# Fitting a minibinder to an Aeromonas abortive infection protein

The site on this Aeromonas abortive infection family protein poses a mixed chemical problem. Lysines and polar backbone groups lie among aromatic and aliphatic side chains, so a binder must cover greasy surface without stranding groups that need hydrogen bonds.

Target sequence, possibly a single domain: MSKKIPAPLIAAISDLVVAHETHAKINSLFMHAGASGDAPDETKFNKLNKCITWLQTTNREHSAPLDVAGAILEKYLDDPQYQEDKTAELPSWLAPIQSSATKDIARIKKILENNNLMYMQGGRITEGLSTPTQTLSDIIRGRDLQSIEIEFDRALENVTKDPGEAVLAASNILESLCQTYIEDEVPDLMPKKKDIQGVWAVVKDQLGLEPRSLEDNDLKAILGGLSAIVTGIGSLRTHASASHGKGRTRYNLEPRHARLAIHSAHTLVSFIIETWDKRKAAQSKLTG

Starting binder, a helical protein of 94 residues: SSKEKEKAMEKVQELMDEIEKAVDNGDKKEAQKVAMEMLKEMQEALKDNPDAKALLKMIKELQEAIKKDEPDAETLFKAANYAQNQFMDIMENN

The two are predicted to dock like this:
């Protein structure tokens, strides 16, 4: 059963879009995203009511309304110009537009989290892994392995019903861990493209997980495999995401393949958290 | 007064709609002309309002940028749209 676009998300998408688009561009954007029905008549609807009404119609009539919402959001969430805060570098008449866009995007991300949804690069919205009162990033910042294990158990619950979705869920935990580490420890190194490969490359380097950073040959061999695991999880996530609602050939992932990917991701996440904790403990001893 | 605020808000909205149509039609010169008129209406409505200092500064600088032909049509639209939204928020809260 396809999940509907939450009413707060309809409002937030509409606010974002009307801040940046004319009537004609709204028509093009929503039609390209697959919104249901004809564009509301602009002589009867202002831009805000047009967006709201069109998304409400899509909610009622579309078989996968979250795919439409994700396709609309792709224009903003995947484009660095809307993500980067360059307000200090802009003229005073332009800087507020950039700052406003950054705030609107943050609001959309919070609404997604509060509704147990997560935006994935490429215009896809999936069910999130955390409760409405606790975000995945909050769980990760706590670095509590037991809480993270619960999130992986939720991914495993889906392996029979939807193995592709289960792999997506597990890969989201790994990606979110890498993103949270970068945000909290080395924000200046955040890659422009926040895919699993990009964020893993930064985390691997910063935590000393490169094979050549170690003197133990057996550890080098194990950690040399970590990049292959990250690459494999990223590839499975991409194929599962591409097939899941964009009209592509169905990706035929078996439950046992999904379980392998999920357990691999869990092992990697656990190791990253332990390494992060060890580093924080060493840092406290030096400053204390 | 309340009536003067409503008339100013209605006029600004009409001018913003004209800017949008001009931008959609690719008529940058018309968009600039209407934008300058809209910004002037906002300045008159806000001139003694203490909550409008930041917006009035932005409006003045945007007018200078338009005179120099600095923003393209898309950027002009976004700046005018932002200014109009800030104007409406201030007028509704005062």
């Amino acid at each position: 059963m396809s999940k509907k676009i939450p009413a707060p998300l309809i409002a937030a998408i509409s606010d974002l879009v009307v801040a940046h688009e004319t009537h004609a561009k709204i028509n093009s954007l929503f039609m390209h995203a697959g919104a249901s029905g004809d564009a509301p008549d602009e002589t009867k609807f202002n831009k805000l009511n047009k967006c709201i009404t069109w998304l409400q119609t899509t909610n009622r009539e579309h078989s996968a309304p979250l795919d439409v919402a994700g396709a609309i959001l792709e224009k903003y969430l995947d484009d660095p110009q809307y993500q980067e805060d360059k307000t200090a570098e802009l003229p005073s008449w332009l800087a507020p537009i950039q700052s406003s866009a950054t705030k609107d995007i943050a609001r959309i991300k919070k609404i997604l989290e509060n509704n147990n949804l997560m935006y994935m690069q490429g215009g896809r919205i999936t069910e999130g892994l955390s409760t409405p009162t606790q975000t995945l990033s909050d769980i990760i910042r706590g670095r509590d392995l037991q809480s993270i294990e619960i999130e992986f158990d939720r991914a495993l619950e889906n392996v029979t019903k939807d193995p592709g979705e289960a792999v997506l869920a597990a890969s989201n935990i790994l990606e979110s861990l890498c993103q949270t580490y970068i945000e909290d420890e080395v924000p200046d190194l955040m890659p422009k493209k926040k895919d699993i490969q990009g964020v893993w490359a930064v985390v691997k380097d910063q935590l000393g997980l490169e094979p050549r950073s170690l003197e133990d040959n057996d550890l080098k061999a194990i950690l040399g495999g970590l990049s292959a695991i990250v690459t494999g999880i990223g590839s499975l996530r991409t194929h599962a995401s591409a097939s899941h609602g964009k009209g592509r050939t169905r990706y035929n992932l078996e439950p046992r393949h999904a379980r392998l990917a999920i357990h691999s991701a869990h092992t990697l996440v656990s190791f990253i958290i332990e390494t992060w904790d060890k580093r924080k403990a060493a840092q406290s001893k030096l400053t204390g | 007064s309340s009536k003067e605020k409503e008339k100013a808000m209605e006029k600004v909205q009409e001018l913003m709609d004209e800017i949008e149509k001009a931008v959609d039609n690719g008529d940058k010169k018309e968009a600039q002309k209407v934008a300058m008129e809209m910004l002037k209406e906002m300045q008159e409505a806000l001139k003694d309002n203490p909550d409008a200092k930041a917006l009035l500064k932005m409006i003045k600088e945007l007018q200078e940028a338009i005179k120099k032909d600095e923003p393209d049509a898309e950027t002009l639209f976004k700046a005018a749209n932002y200014a109009q939204n800030q104007f409406m928020d201030i007028m509704e809260n005062n």

Every structure and outcome here is a computed prediction, not a laboratory measurement. Each round mutates the parent, the best binder so far, and is ranked against it.

## Round 1: Asp17→Glu + Glu20→Asp

This pair in the binder's first helix ranks higher than the starting design and becomes the parent.

Asp17 has no steady contact, whereas the longer Glu17 hydrogen-bonds to the target's Thr22 and the backbone of His23 and Ala24, despite approaching the like-charged Glu42. Shortening binder residue 20 moves its salt bridge from target Lys47 to Lys25 and trades a His23 backbone bond for one to Thr22. The acids seem better matched to their partners, though neither earns the credit alone.

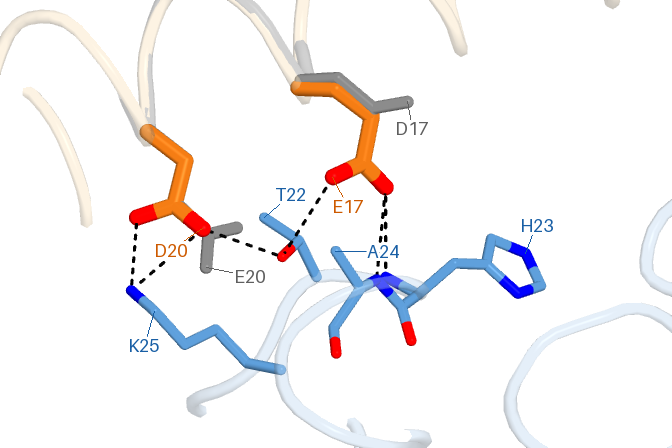
Asp17→Glu and Glu20→Asp beside target Thr22, His23, Ala24 and Lys25, with the old binder overlaid on the new pose; old side chains are gray, new ones orange and target residues blue. Dashes in these pictures mark polar contacts in a single prediction; some don't hold up in repeat predictions, and the text doesn't count them.

## Round 2: Glu10→Asp + Gln84→Glu

The design again ranks higher, and both mutations carry forward.

In the first helix, Asp10 forms a salt bridge with target Lys44 and rests against Phe45, where Glu10 had no lasting partner. In the fourth, Glu84 turns a neutral hydrogen bond to target Lys47 into a salt bridge. Pairing these lysines with acids plausibly outweighs the lost contact between binder Met58 and target Trp93.

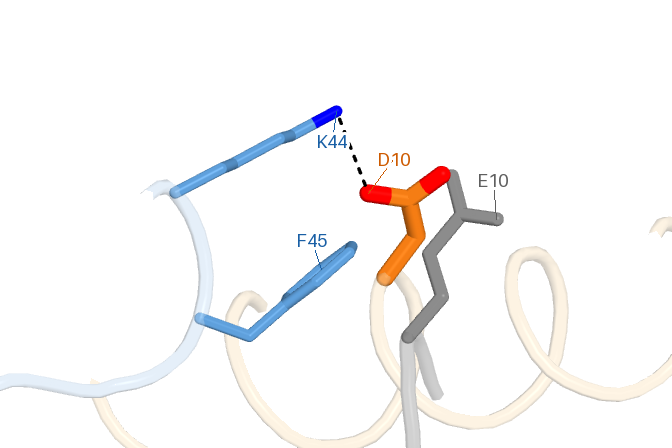
Glu10→Asp with target Lys44 and Phe45.

## Round 3: Glu17→Asp + Ala79→Met

The variant ranks lower, so the parent stays.

One methylene shorter, Asp17 only grazes target Thr22 and Ala24 and loses the glutamate's hydrogen bonds, suggesting that reach matters here. In the fourth helix, Met79 gives up alanine's faint contact with target Leu94 and Ile97 and finds no replacement.

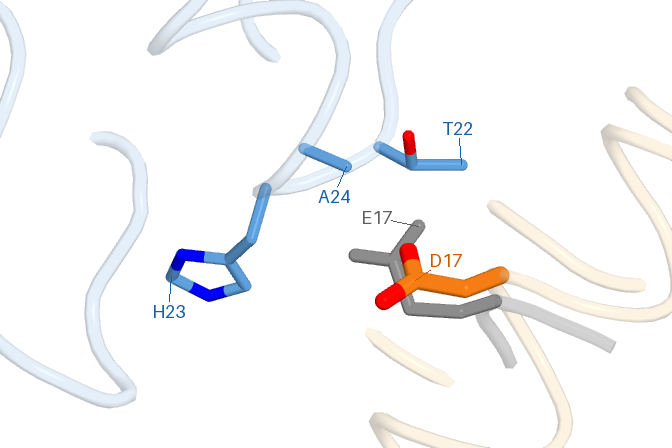
Glu17→Asp with target Thr22, His23 and Ala24.

## Round 4: Met9→Ser + Asn81→Lys

These mutations rank far lower and are dropped.

Small, polar Ser9 abandons methionine's packing against target Phe45, and binder Glu6 and Asp10 also leave that ring. In the fourth helix, Asn81 hydrogen-bonds to target Lys47 and the backbone of Val18 and Ala19. Lys81 keeps the Val18 bond and adds packing, but brings positive charge close to Lys47. Lost ring coverage and repulsion may both contribute.

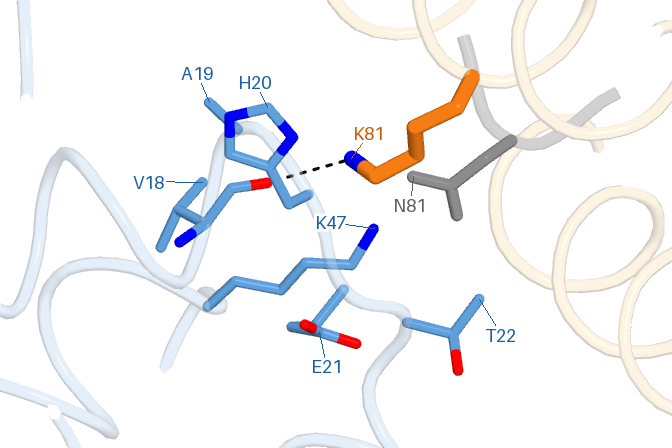
Asn81→Lys with target Val18 through Thr22 and Lys47.

## Round 5: Thr75→Ile + Lys78→Leu

A higher rank makes this double mutant the new parent.

Both positions lie in the fourth helix. Thr75 merely brushes target Leu90 and Leu94, while Ile75 settles against Leu90. Leu78, like the lysine before it, makes only light contact, with target Ala19, His20 and Ile97. Nonpolar side chains probably suit this largely greasy patch better than a hydroxyl and a charge.

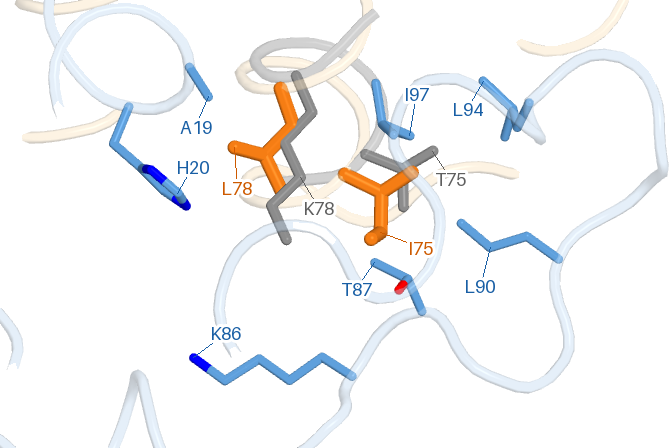
Thr75→Ile and Lys78→Leu near target Ala19, His20, Leu90, Leu94 and Ile97.

## Round 6: Ile75→Glu + Met88→Tyr

This combination ranks below the parent and is set aside.

Glu75 leaves target Leu90 for Trp93 and Leu94, placing a charge against hydrophobic surface, which may be costly. Farther along the fourth helix, Tyr88 lies against target Phe45 as methionine does. The binder gains contacts around target Trp93, but its Gln13 loses hydrogen bonds to His23 and the Lys44 backbone.

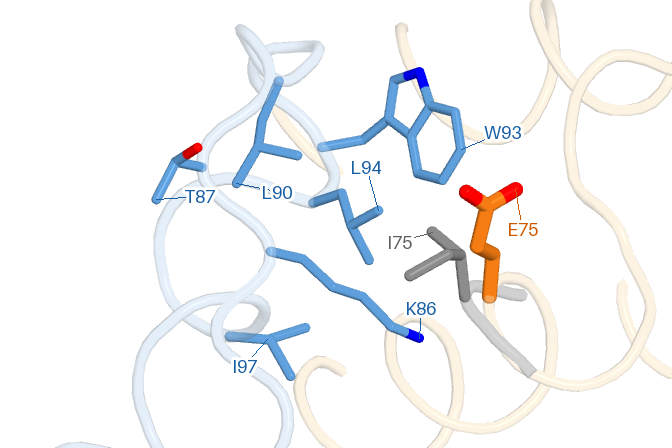
Ile75→Glu near target Leu90, Trp93, Leu94 and Ile97.

## Round 7: Asp10→Lys + Leu78→Ile

The result ranks lower, leaving the parent in place.

Reversing the charge at binder position 10 removes the salt bridge to target Lys44 and the contact with Phe45, and binder Glu6 and Met9 lose that ring too. Ile78 sits more firmly against target Ile97 than leucine does, but apparently cannot compensate.

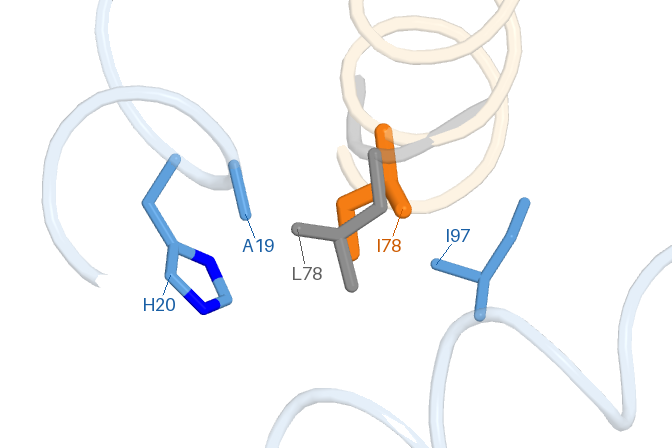
Leu78→Ile with target Ala19, His20 and Ile97.

## Round 8: Met9→Ile + Glu61→Trp

The rank falls far below the parent's, and neither mutation is kept.

Ile9 is hydrophobic, yet it loses target Phe45 just as serine does, hinting that methionine's length and flexibility matter. In the third helix, Trp61 contacts target Trp93, as the glutamate already does. The pose shifts, gaining contacts near Trp93 while binder Asp10 separates from target Lys44 and Phe45.

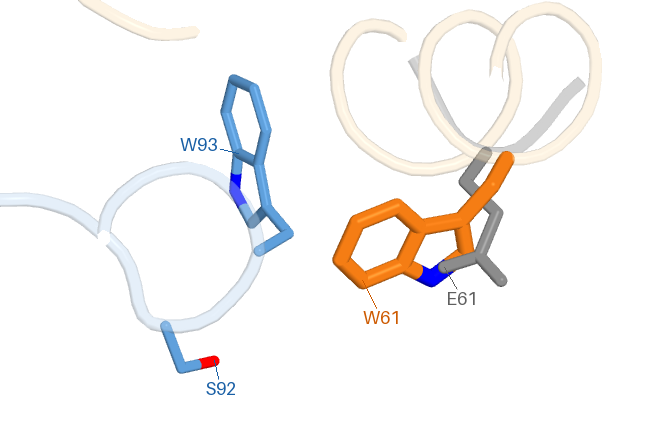
Glu61→Trp with target Ser92 and Trp93, the old binder overlaid on the new pose.

## Round 9: Ile75→Asn + Met88→Leu

The parent holds, as this variant ranks lower.

Asn75 touches target Leu94 instead of Leu90, while Leu88 preserves contact with Phe45. Binder Pro71 and Ala79 also meet target Trp93. As in round 6, a polar residue at 75 may fit poorly, but position 88 changes both times, so the cause remains uncertain.

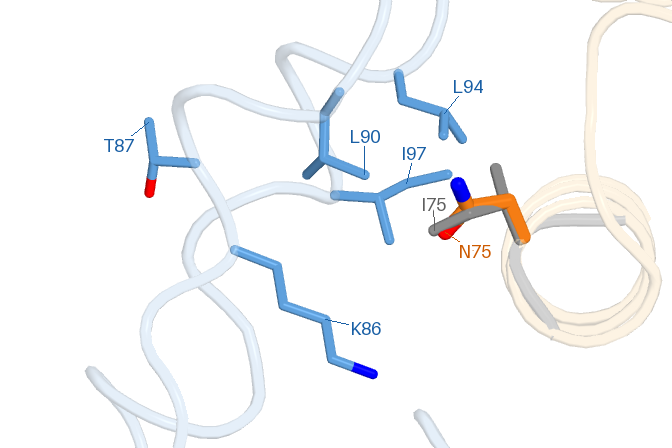
Ile75→Asn near target Leu90, Leu94 and Ile97.

## Round 10: Asp24→Glu + Glu61→Thr

This pair ranks lower and is discarded.

In the first helix, Glu24 retains aspartate's salt bridge to target Lys25, although binder Asp20 stops packing against that lysine. The shorter Thr61 scarcely reaches target Trp93, and binder Ile75 moves from target Leu90 to Pro91. With other binder residues picking up Trp93, the contacts offer no clear explanation.

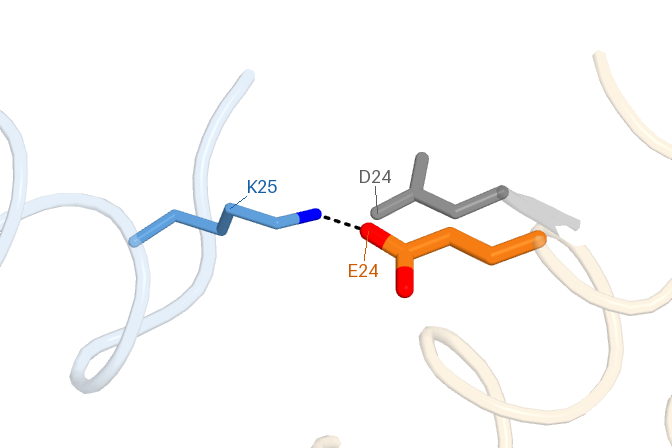
Asp24→Glu with target Lys25.

## Round 11: Glu17→Asp + Glu84→Lys

Ranking far lower, this design does not replace the parent.

Asp17 makes no steady contact, and Lys84 forfeits the salt bridge to target Lys47. The binder shifts, its Asp20 takes over Lys47, and its first helix loses contacts with target Lys44 and Phe45. The drop exceeds that of round 3, which also has Asp17, so the charge reversal may add to the cost.

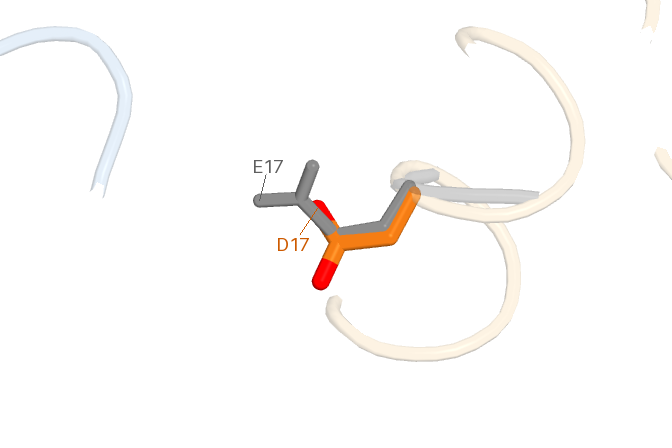
Glu17→Asp, the old binder overlaid on the new pose, with no target residue close enough to draw.

## Round 12: Asn85→Leu + Glu92→Leu

The two leucines rank lower and go no further.

In the fourth helix, Asn85 hydrogen-bonds to target Lys47 and the Val18 backbone, and Glu92 to Asn46. Leucine side chains cannot make such bonds: Leu85 leans on target Ala19, and Leu92 finds no stable partner. The pose shifts and contacts with target Lys44 and Phe45 are lost, suggesting that the polar bonds help position the binder.

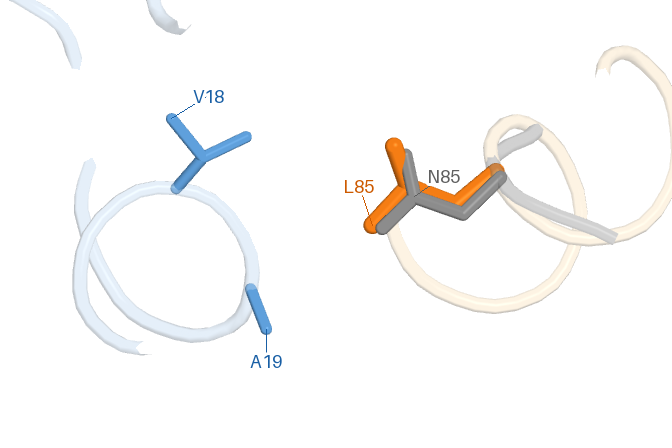
Asn85→Leu with target Val18 and Ala19, the old binder overlaid on the new pose.

## Round 13: Phe77→Met + Met88→Asn

The variant ranks far lower, and the parent is retained.

Phe77, in the fourth helix, lays its ring against target His20 and Thr22, whereas Met77 only skims Thr22. Polar Asn88 loses target Phe45, which tyrosine and leucine both reach, and binder Glu6 and Met9 come off the ring as well. Either loss of packing could drive the decline.

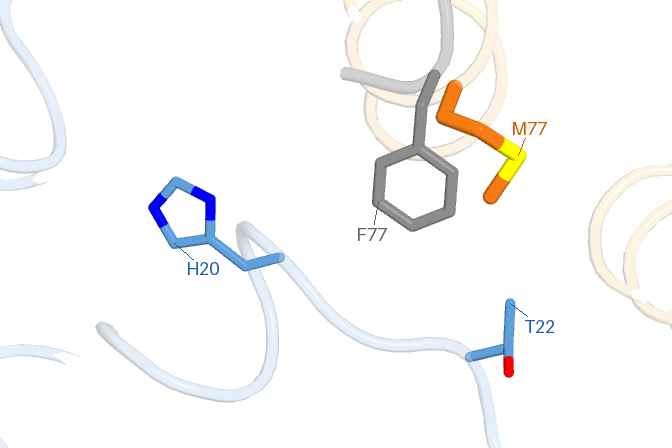
Phe77→Met with target His20 and Thr22.

## Round 14: Asn85→Glu + Met88→Leu

These mutations rank lower and are not adopted.

Glu85 gains a salt bridge to target Lys47 but loses the bond to the Val18 backbone, since a carboxylate cannot donate a hydrogen bond as an amide can. Binder Glu84 already pairs with that lysine, so another acid may add little. Leu88 still meets target Phe45, while binder Glu92 loses its bond to Asn46.

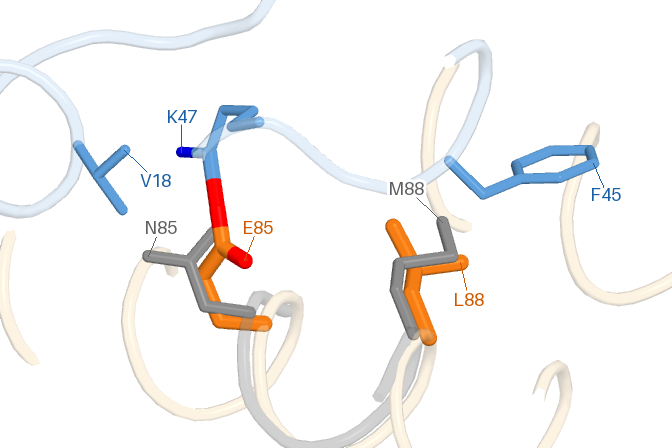
Asn85→Glu and Met88→Leu with target Val18, Phe45 and Lys47.

## What this target wants

The best design comes from round 5. It ranks far higher than the start, has a confidently predicted interface, and carries Glu10→Asp + Asp17→Glu + Glu20→Asp + Thr75→Ile + Lys78→Leu + Gln84→Glu.

Final binder: SSKEKEKAMDKVQELMEEIDKAVDNGDKKEAQKVAMEMLKEMQEALKDNPDAKALLKMIKELQEAIKKDEPDAEILFLAANYAENQFMDIMENN

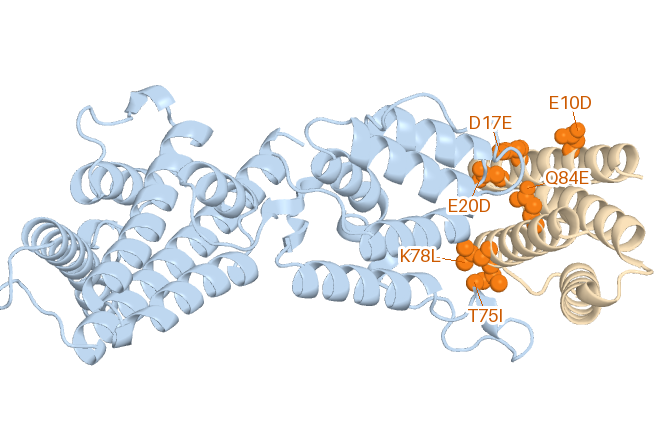
The final complex, with the target pale blue, the binder pale orange and side chains that differ from the start shown as orange spheres.

The predictions favor acids facing the target's lysines: binder Glu6 and Asp10 at Lys44, Asp20 and Asp24 at Lys25, Glu84 at Lys47 and Glu74 at Lys86. Binder position 17 appears to need glutamate's reach to hydrogen-bond with target residues 22 to 24, while asparagines at 81 and 85 link to both target backbone and Lys47.

For packing, they favor binder Met9 and Met88 on target Phe45, Phe77 against His20 and Thr22, and nonpolar Ile75 and Leu78 near Leu90 and Ile97. The third helix covers target Trp93, though added contacts there do not rescue a design.

Avoid lysine at binder positions 10, 81 and 84, polar residues at 75, and leucines in place of the hydrogen bonders at 85 and 92. Every far lower design also loses contact with target Phe45. Because mutations come in pairs, these preferences remain inferences about predicted binding.